Researcher: The target is a DUF6894 domain-containing protein from Belnapia: MPRFYFHLRDDAGLVRDPEGSELPDLDAARAEALADARSLVAEWLRMGQVVDGRRFEIADEAGQVLAVIPLRDVLKLPEE

The starting nanobody, numbered sequentially along its chain, is: QVQLVESGGGLVQAGGSLRLSCAASGFTRFVLSMAWYRQAPGKEREWVAAIAVFNSETRYADSVKGRFTISRDNAKNTVYLQMNSLKPEDTAVYYCNVKVLRSSGTLEHYWGQGTQVTVSA

Predicted structure:
């Protein structure tokens, strides 16, 4: 079963996921990252904090970034 | 320290049911999700089900959809796996997993020691 790493990146640095998660495919990894992003954004809103430009980078064992999920995308905000 | 204690495993005949529990204690700050994995002898560990802490949204591996249900006690840090219509292929050690974001800047994974489920033909 492939292993995916869920690193959280912002302008100041990278919160690493050193262990990763064994998931069947990239679609499952995207679903997990989206669920994690929703949990983080909900906590920030509960604390009265602003959703910033942080994003999950889903990487493989070689460190290649396979997908990027911006945390603000879970809010469905207008771009304009 | 974070501790995860699984229980509820055992021997059951095909078609039977079991309910697994994972009690989590000593949480650090922020739990993202809880999950069940399993590993059969001589096979790689595989993801079974996950539940998001924020809204209790659930996801399942295709091999268990419709038979297994993951749930969570909102008042306690406890996750459950109800396993119905068990098959011999479900025989494995089942592991509880908790994913946490630490203030130290890392994602951490916590694992229980596992509980054996054996399904006889």
């Amino acid at each position: 079963m492939p292993r995916f790493y869920f690193h959280l990146r912002d302008d100041a640095g990278l919160v690493r996921d050193p262990e990763g998660s064994e998931l069947p495919d990239l679609d499952a990894a995207r679903a997990e990252a989206l669920a994690d992003a929703r949990s983080l954004v909900a906590e920030w809103l509960r604390m009265g904090q602003v959703v910033d430009g942080r994003r999950f980078e889903i990487a493989d064992e070689a460190g290649q970034v396979l997908a990027v999920i911006p945390l603000r995308d879970v809010l469905k905000l207008p771009e304009e | 320290q974070v501790q995860l204690v699984e229980s509820g495993g055992g021997l059951v005949q095909a078609g039977g049911s079991l309910r697994l529990s994972c009690a989590a204690s000593g949480f650090t700050r922020f739990v993202l999700s809880m999950a069940w994995y399993r590993q059969a002898p001589g096979k790689e560990r595989e993801w079974v089900a996950a539940i998001a802490v924020f809204n209790s949204e659930t996801r399942y591996a295709d091999s268990v959809k419709g038979r297994f249900t993951i749930s969570r006690d909102n008042a306690k840090n406890t996750v459950y796996l109800q396993m119905n219509s068990l098959k011999p292929e479900d025989t494995a050690v089942y592991y509880c997993n908790v994913k946490v974001l630490r203030s130290s800047g890392t994602l951490e994974h916590y694992w229980g020691q596992g509980t054996q489920v054996t399904v006889s033909a």

Modeller: All structures and binding outcomes here are computed predictions, not measurements.

Researcher: Binder K99 forms salt bridges with target E32 and D36. Suppose we introduce K99W. What happens to binding?

Modeller: It likely weakens greatly, and no reliable pose emerges. Those acids presumably need a positive partner, and tryptophan is bulky and neutral.

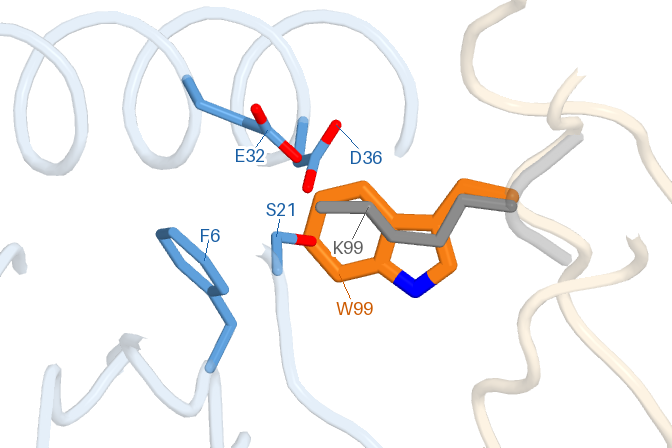
K99W overlaid on the earlier pose, old side chain gray and new orange, with target E32 and D36 in blue. Each close-up shows one of several predicted models, with close polar atoms joined by dashes; the text counts only contacts that most of the models share.

Researcher: Binder S56 has no steady target contact. What is the effect of S56D?

Modeller: Neutral, by prediction. Aspartate finds no partner either, so S56 stays.

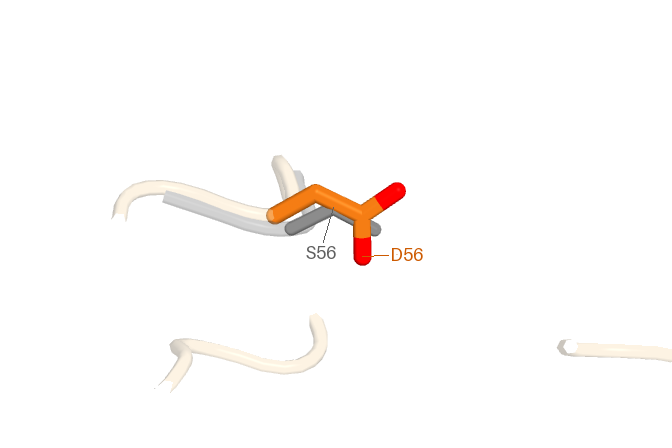
S56D, with no target residue close enough to draw.

Researcher: Binder L32 touches target D36 and L40, R59 pairs with target E32, and L107 meets target F6, R16 and D17. Should L32I, R59T and L107E help?

Modeller: No, expect a steep decline, with no dependable pose. Losing a salt bridge and placing an acid near target D17 could both hurt.

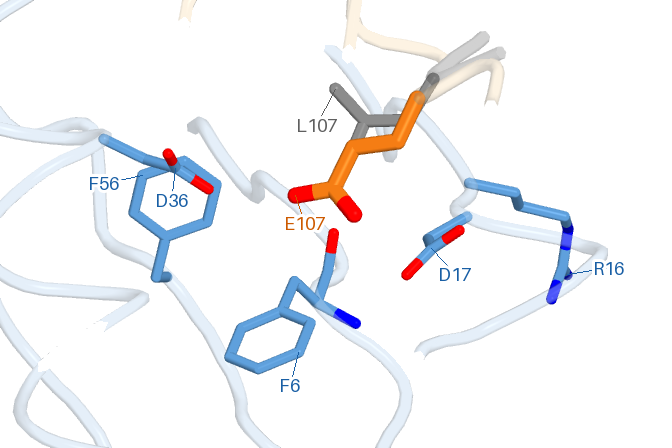
L107E on the earlier pose, near target F6 and D17.

Researcher: Binder F30 lies against the target helix at S39, L40 and E43, and L101 also touches L40. Do F30L, R59K and L101I make binding more or less avid?

Modeller: Much less avid, in the prediction. These mutations are conservative, and without a trustworthy pose the contacts cannot explain the loss.

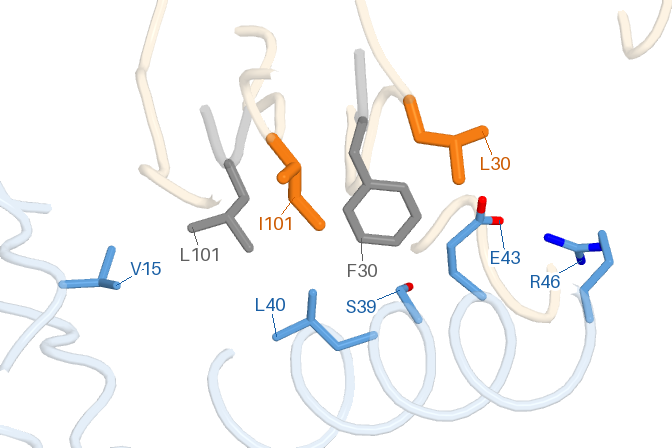
F30L and L101I on the earlier pose, near target L40 and E43.

Researcher: Binder H109 hydrogen-bonds to target D17 and rests against E19 and G20. What happens with L107W and H109T?

Modeller: Binding probably weakens sharply, leaving the pose uncertain. Both mutations may disturb how CDR3 holds that target loop.

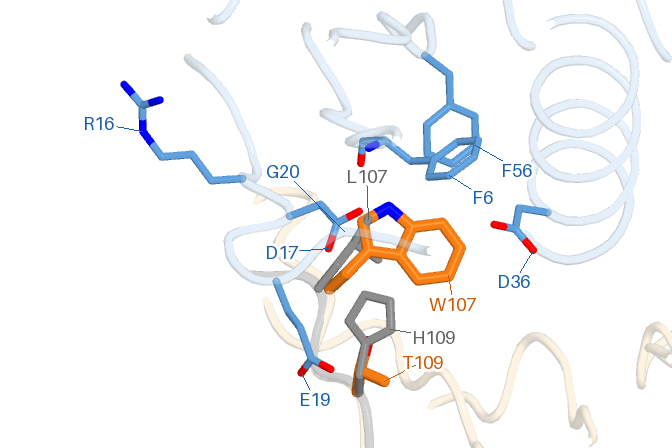
L107W and H109T on the earlier pose, near target D17 and E19.

Researcher: What is the effect of F30S, removing the ring from the target helix?

Modeller: Predicted to be neutral. Serine loses the helix contacts, and binder L107 loses its backbone hydrogen bond to target R16, so both seem dispensable. The mutation is not kept.

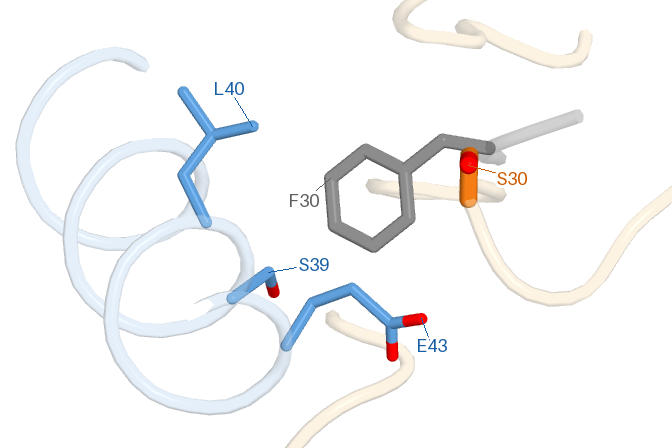
F30S beside target S39, L40 and E43.

Researcher: Binder F54, in CDR2, sits against target S39 and A42. Should F54H with H109M improve things?

Modeller: No, expect a large decline. There is no credible pose, though losing the histidine's bond to target D17 may contribute.

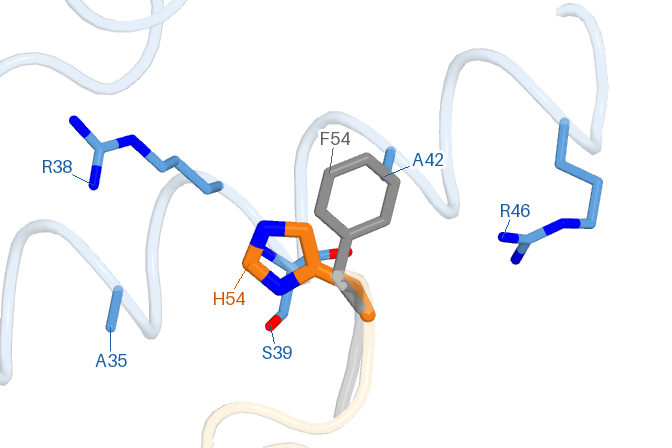
F54H on the earlier pose, near target S39 and A42.

Researcher: At those same helix and loop contacts, do F54G, R59S and L107F give more or less avid binding?

Modeller: Far less avid is the prediction, with the pose unresolved. Stripping two side chains from the target helix may be responsible.

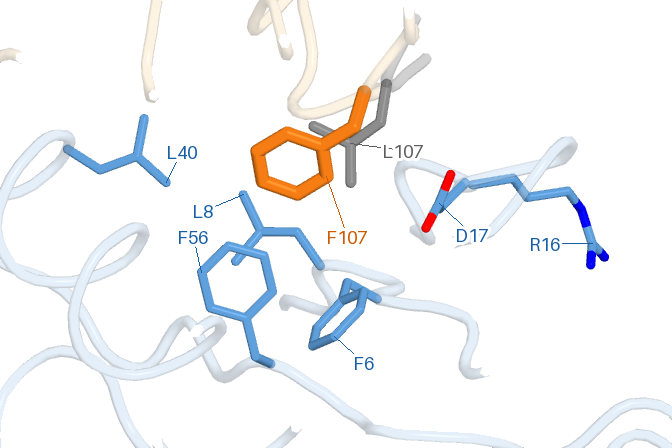
L107F on the earlier pose, near target L8 and F56.

Researcher: Binder R29, in CDR1, has no steady contact. Suppose we combine R29G, F30L and L107F?

Modeller: Binding likely improves greatly, making this the best design so far. G29 makes no steady contact, and L30 holds target L40 and E43. F107 keeps the backbone bond to target R16 and reaches L8, V15 and F56, plausibly filling a hydrophobic patch. F30L and L107F both appeared in losing rounds, so companion mutations matter.

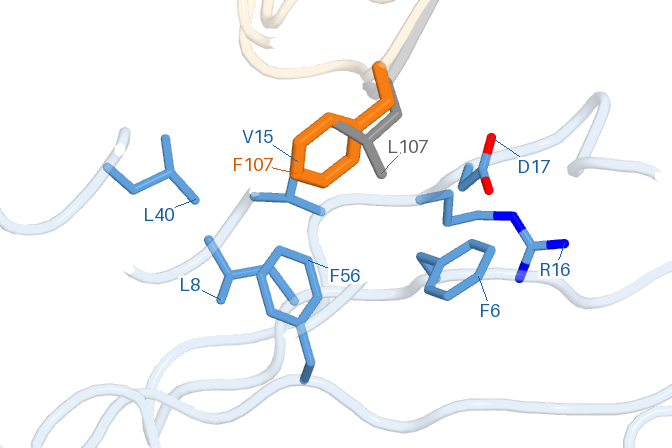
L107F among target L8, V15 and F56.

Researcher: Binder A52 grazes target A35, R59 now rests against target A31 and E32, and H109 still bonds to target D17. What is the effect of A52Q, R59N and H109K?

Modeller: Strongly negative, as modelled, with no reliable pose. Crowding at binder position 52 or losing either of the other contacts could explain it.

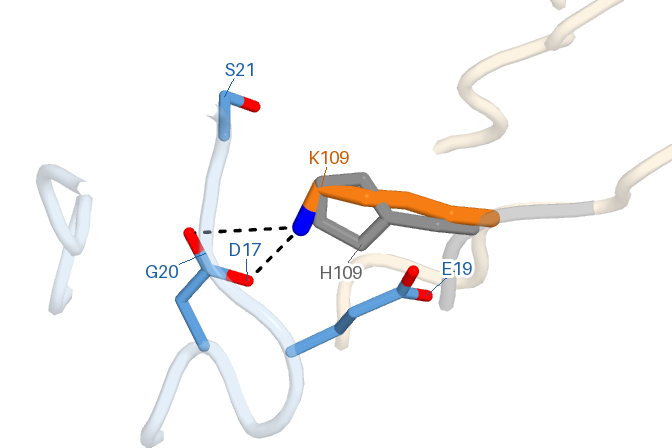
H109K near target D17, E19 and G20.

Researcher: Binder F107 covers that hydrophobic patch. Should the reversal F107L help?

Modeller: No, expect a decline. Leucine retains target R16 and D17 but loses L8, V15 and F56. This isolates a benefit of phenylalanine, probably its reach.

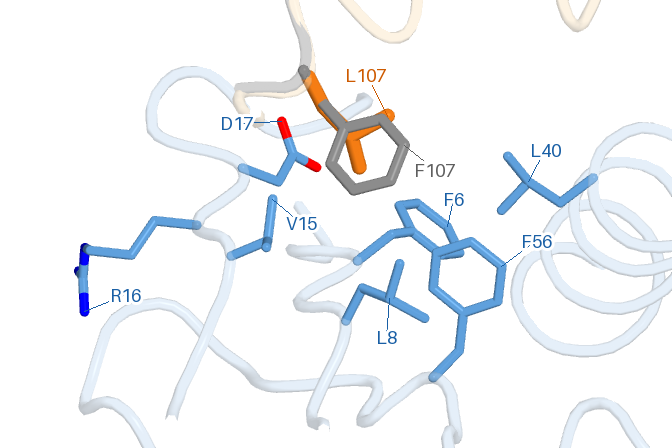
F107L among target L8, V15, D17 and F56.

Researcher: Binder V53 has no steady contact, and L101 now only brushes target V15 and L40. Is binding more or less avid with V53G and L101F?

Modeller: More avid, by prediction, and both carry forward. F101 meets target L8 and L40, while G53 grazes target S39. That serine also gains packing from binder L30 and a backbone hydrogen bond with binder F54, though F107 loses its backbone bond. Either added hydrophobic bulk or a more flexible CDR2 could be helping.

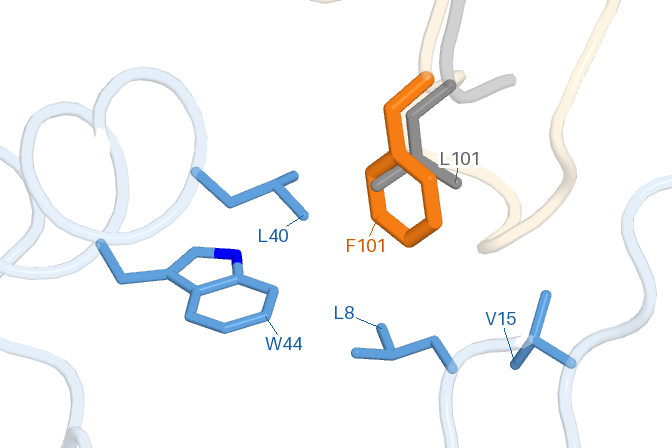
L101F near target L8, V15 and L40.

Researcher: Binder S33 barely reaches target D36. What happens with S33H?

Modeller: Binding likely improves, giving a new best design so far. Histidine lies against target E32 and hydrogen-bonds to D36, while binder K99 gains a salt bridge to target D17. The longer polar side chain seems to span a gap to the acidic helix face.

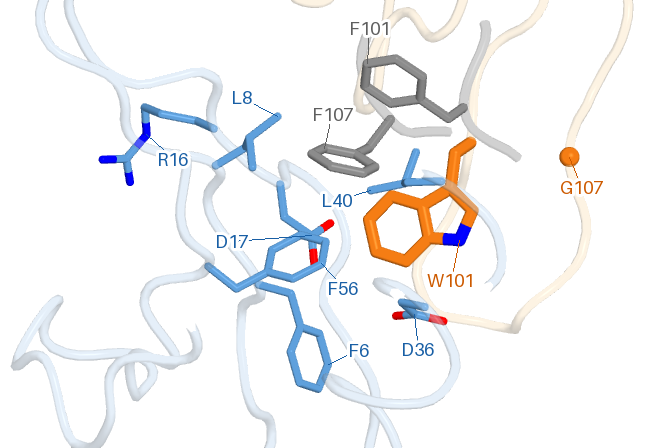
F101W and F107G near target L8, L40 and F56.

Researcher: Step back to the round just before S33H, with serine still in place. Binder F101 and F107 cover the hydrophobic patch, and H109 holds target D17. What is the effect of F101W, F107G and H109F?

Modeller: Strongly negative in the prediction, with no settled pose. Removing the ring at 107 and the polar group at 109 plausibly undoes CDR3's grip. These are dropped, and S33H is added to the design without them.

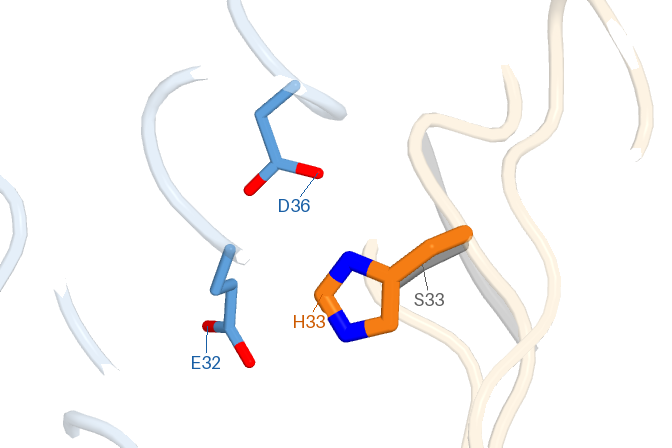
S33H beside target E32 and D36.

Researcher: With H33 in place, binder F101 touches target L40, and G29 has no steady contact. Should G29Y and F101M help?

Modeller: No, expect no meaningful change. Y29 finds no partner, and binder L30 loses target S39. Methionine still covers target L40, suggesting a ring is optional there. Neither is kept.

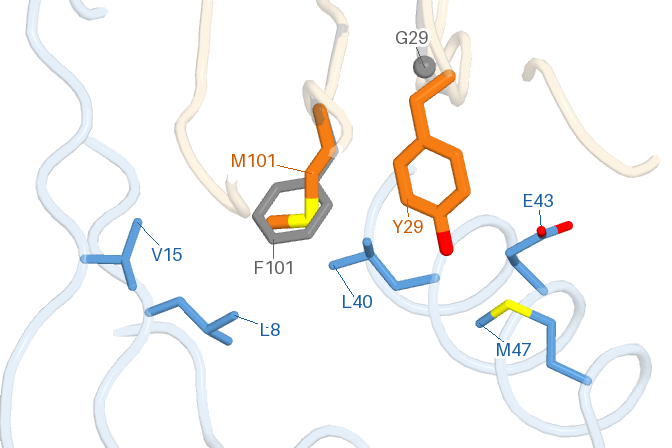
F101M and G29Y with target L40, E43 and M47.

Researcher: Binder V31 grazes target S39, N55 grazes target R38, and R102 has no steady contact. Is binding more or less avid with V31T, N55D and R102L?

Modeller: About equally avid, as computed, so none is kept. T31 and L102 change no contacts. D55 gains a salt bridge to target R38, perhaps offset by the cost of shedding water.

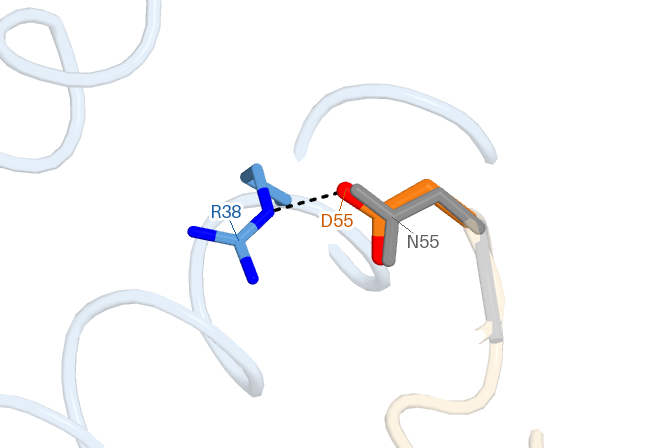
N55D beside target R38.

Researcher: Binder L30 touches target S39, L40 and E43, H33 bonds to target D36, and G105 brushes target V15. Suppose we introduce L30H, H33N and G105A?

Modeller: Binding probably weakens. H30 bonds to the backbone of target S39 but leaves L40, N33 scarcely reaches the acids, and A105 still brushes V15. Binder L32 loses a backbone bond to target S39, and K99 its bridge to target D17. The thinner polar network is a plausible cause.

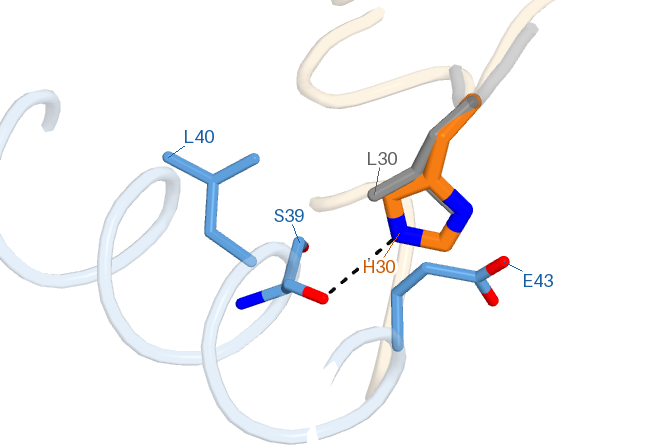
L30H beside target S39, L40 and E43.

Researcher: Binder F54 contacts target R38, S39 and A42. What is the effect of F54K?

Modeller: Likely neutral, so F54 stays. Lysine touches target S39 and pairs with E43, but sits near the target's positive R46, which may cancel the gain.

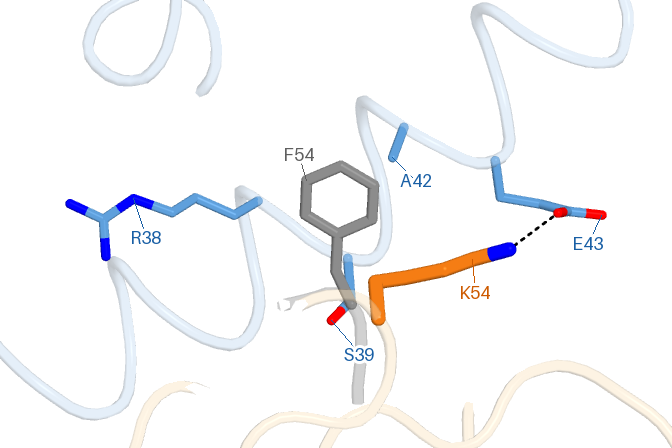
F54K near target R38, S39 and E43.

Researcher: Binder G53 grazes target S39, F101 covers target L40, and F107 meets target L8, V15, D17 and F56. Should G53L, F101H and F107Y help?

Modeller: No, expect a decline. H101 retains target L40, but Y107 loses target V15, L53 has no steady contact, and binder F54 loses its backbone bond. Added polarity on the hydrophobic patch or a stiffer CDR2 could be responsible.

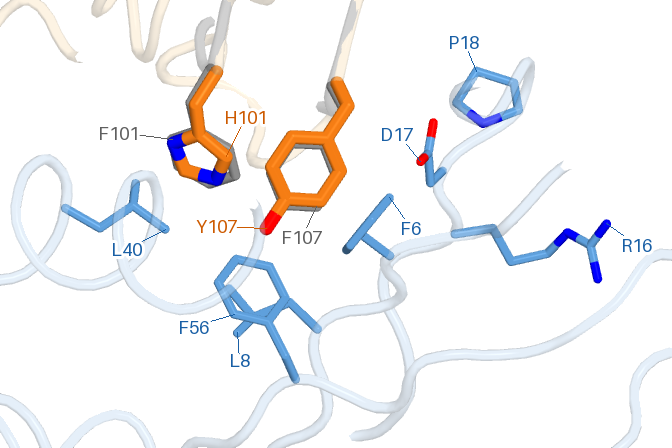
F107Y and F101H near target L8, L40 and F56.

Researcher: Which design is best overall?

Modeller: The one carrying R29G, F30L, S33H, V53G, L101F and L107F, predicted to bind far better than the start, with a confidently modelled interface: QVQLVESGGGLVQAGGSLRLSCAASGFTGLVLHMAWYRQAPGKEREWVAAIAGFNSETRYADSVKGRFTISRDNAKNTVYLQMNSLKPEDTAVYYCNVKVFRSSGTFEHYWGQGTQVTVSA

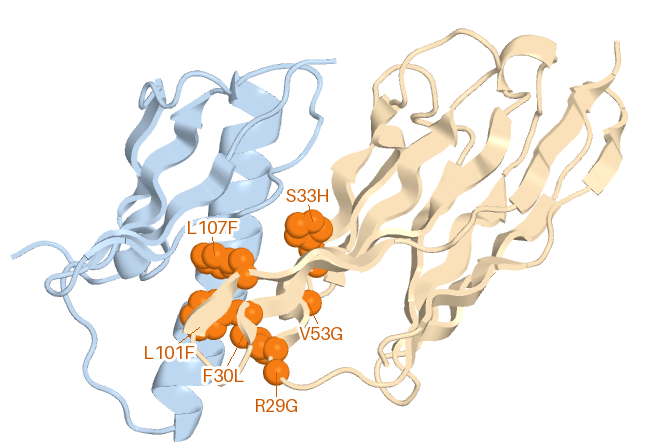
The final complex, target pale blue and binder pale orange, with changed side chains as orange spheres.

Researcher: What does this target want from a binder?

Modeller: The predictions favor hydrophobic side chains over target L8, V15, L40 and F56: phenylalanine at binder 107, and phenylalanine or methionine at 101. For target D17, E32 and D36, they favor lysine at binder 99 and hydrogen-bonding histidine at 33. Binder framework residues Y37, R45, W47 and W111 hold the target loop from E19 to P24, though their importance is untested.

Binder R59 and H109 look worth keeping, since every variant changing either fares far worse, although always alongside other mutations. Binder positions 30 and 54 are more forgiving, and extra salt bridges from CDR2 bring no predicted gain. The predictions argue against a bulky neutral residue at 99, a smaller one at 107 and, less certainly, polar groups on the hydrophobic patch.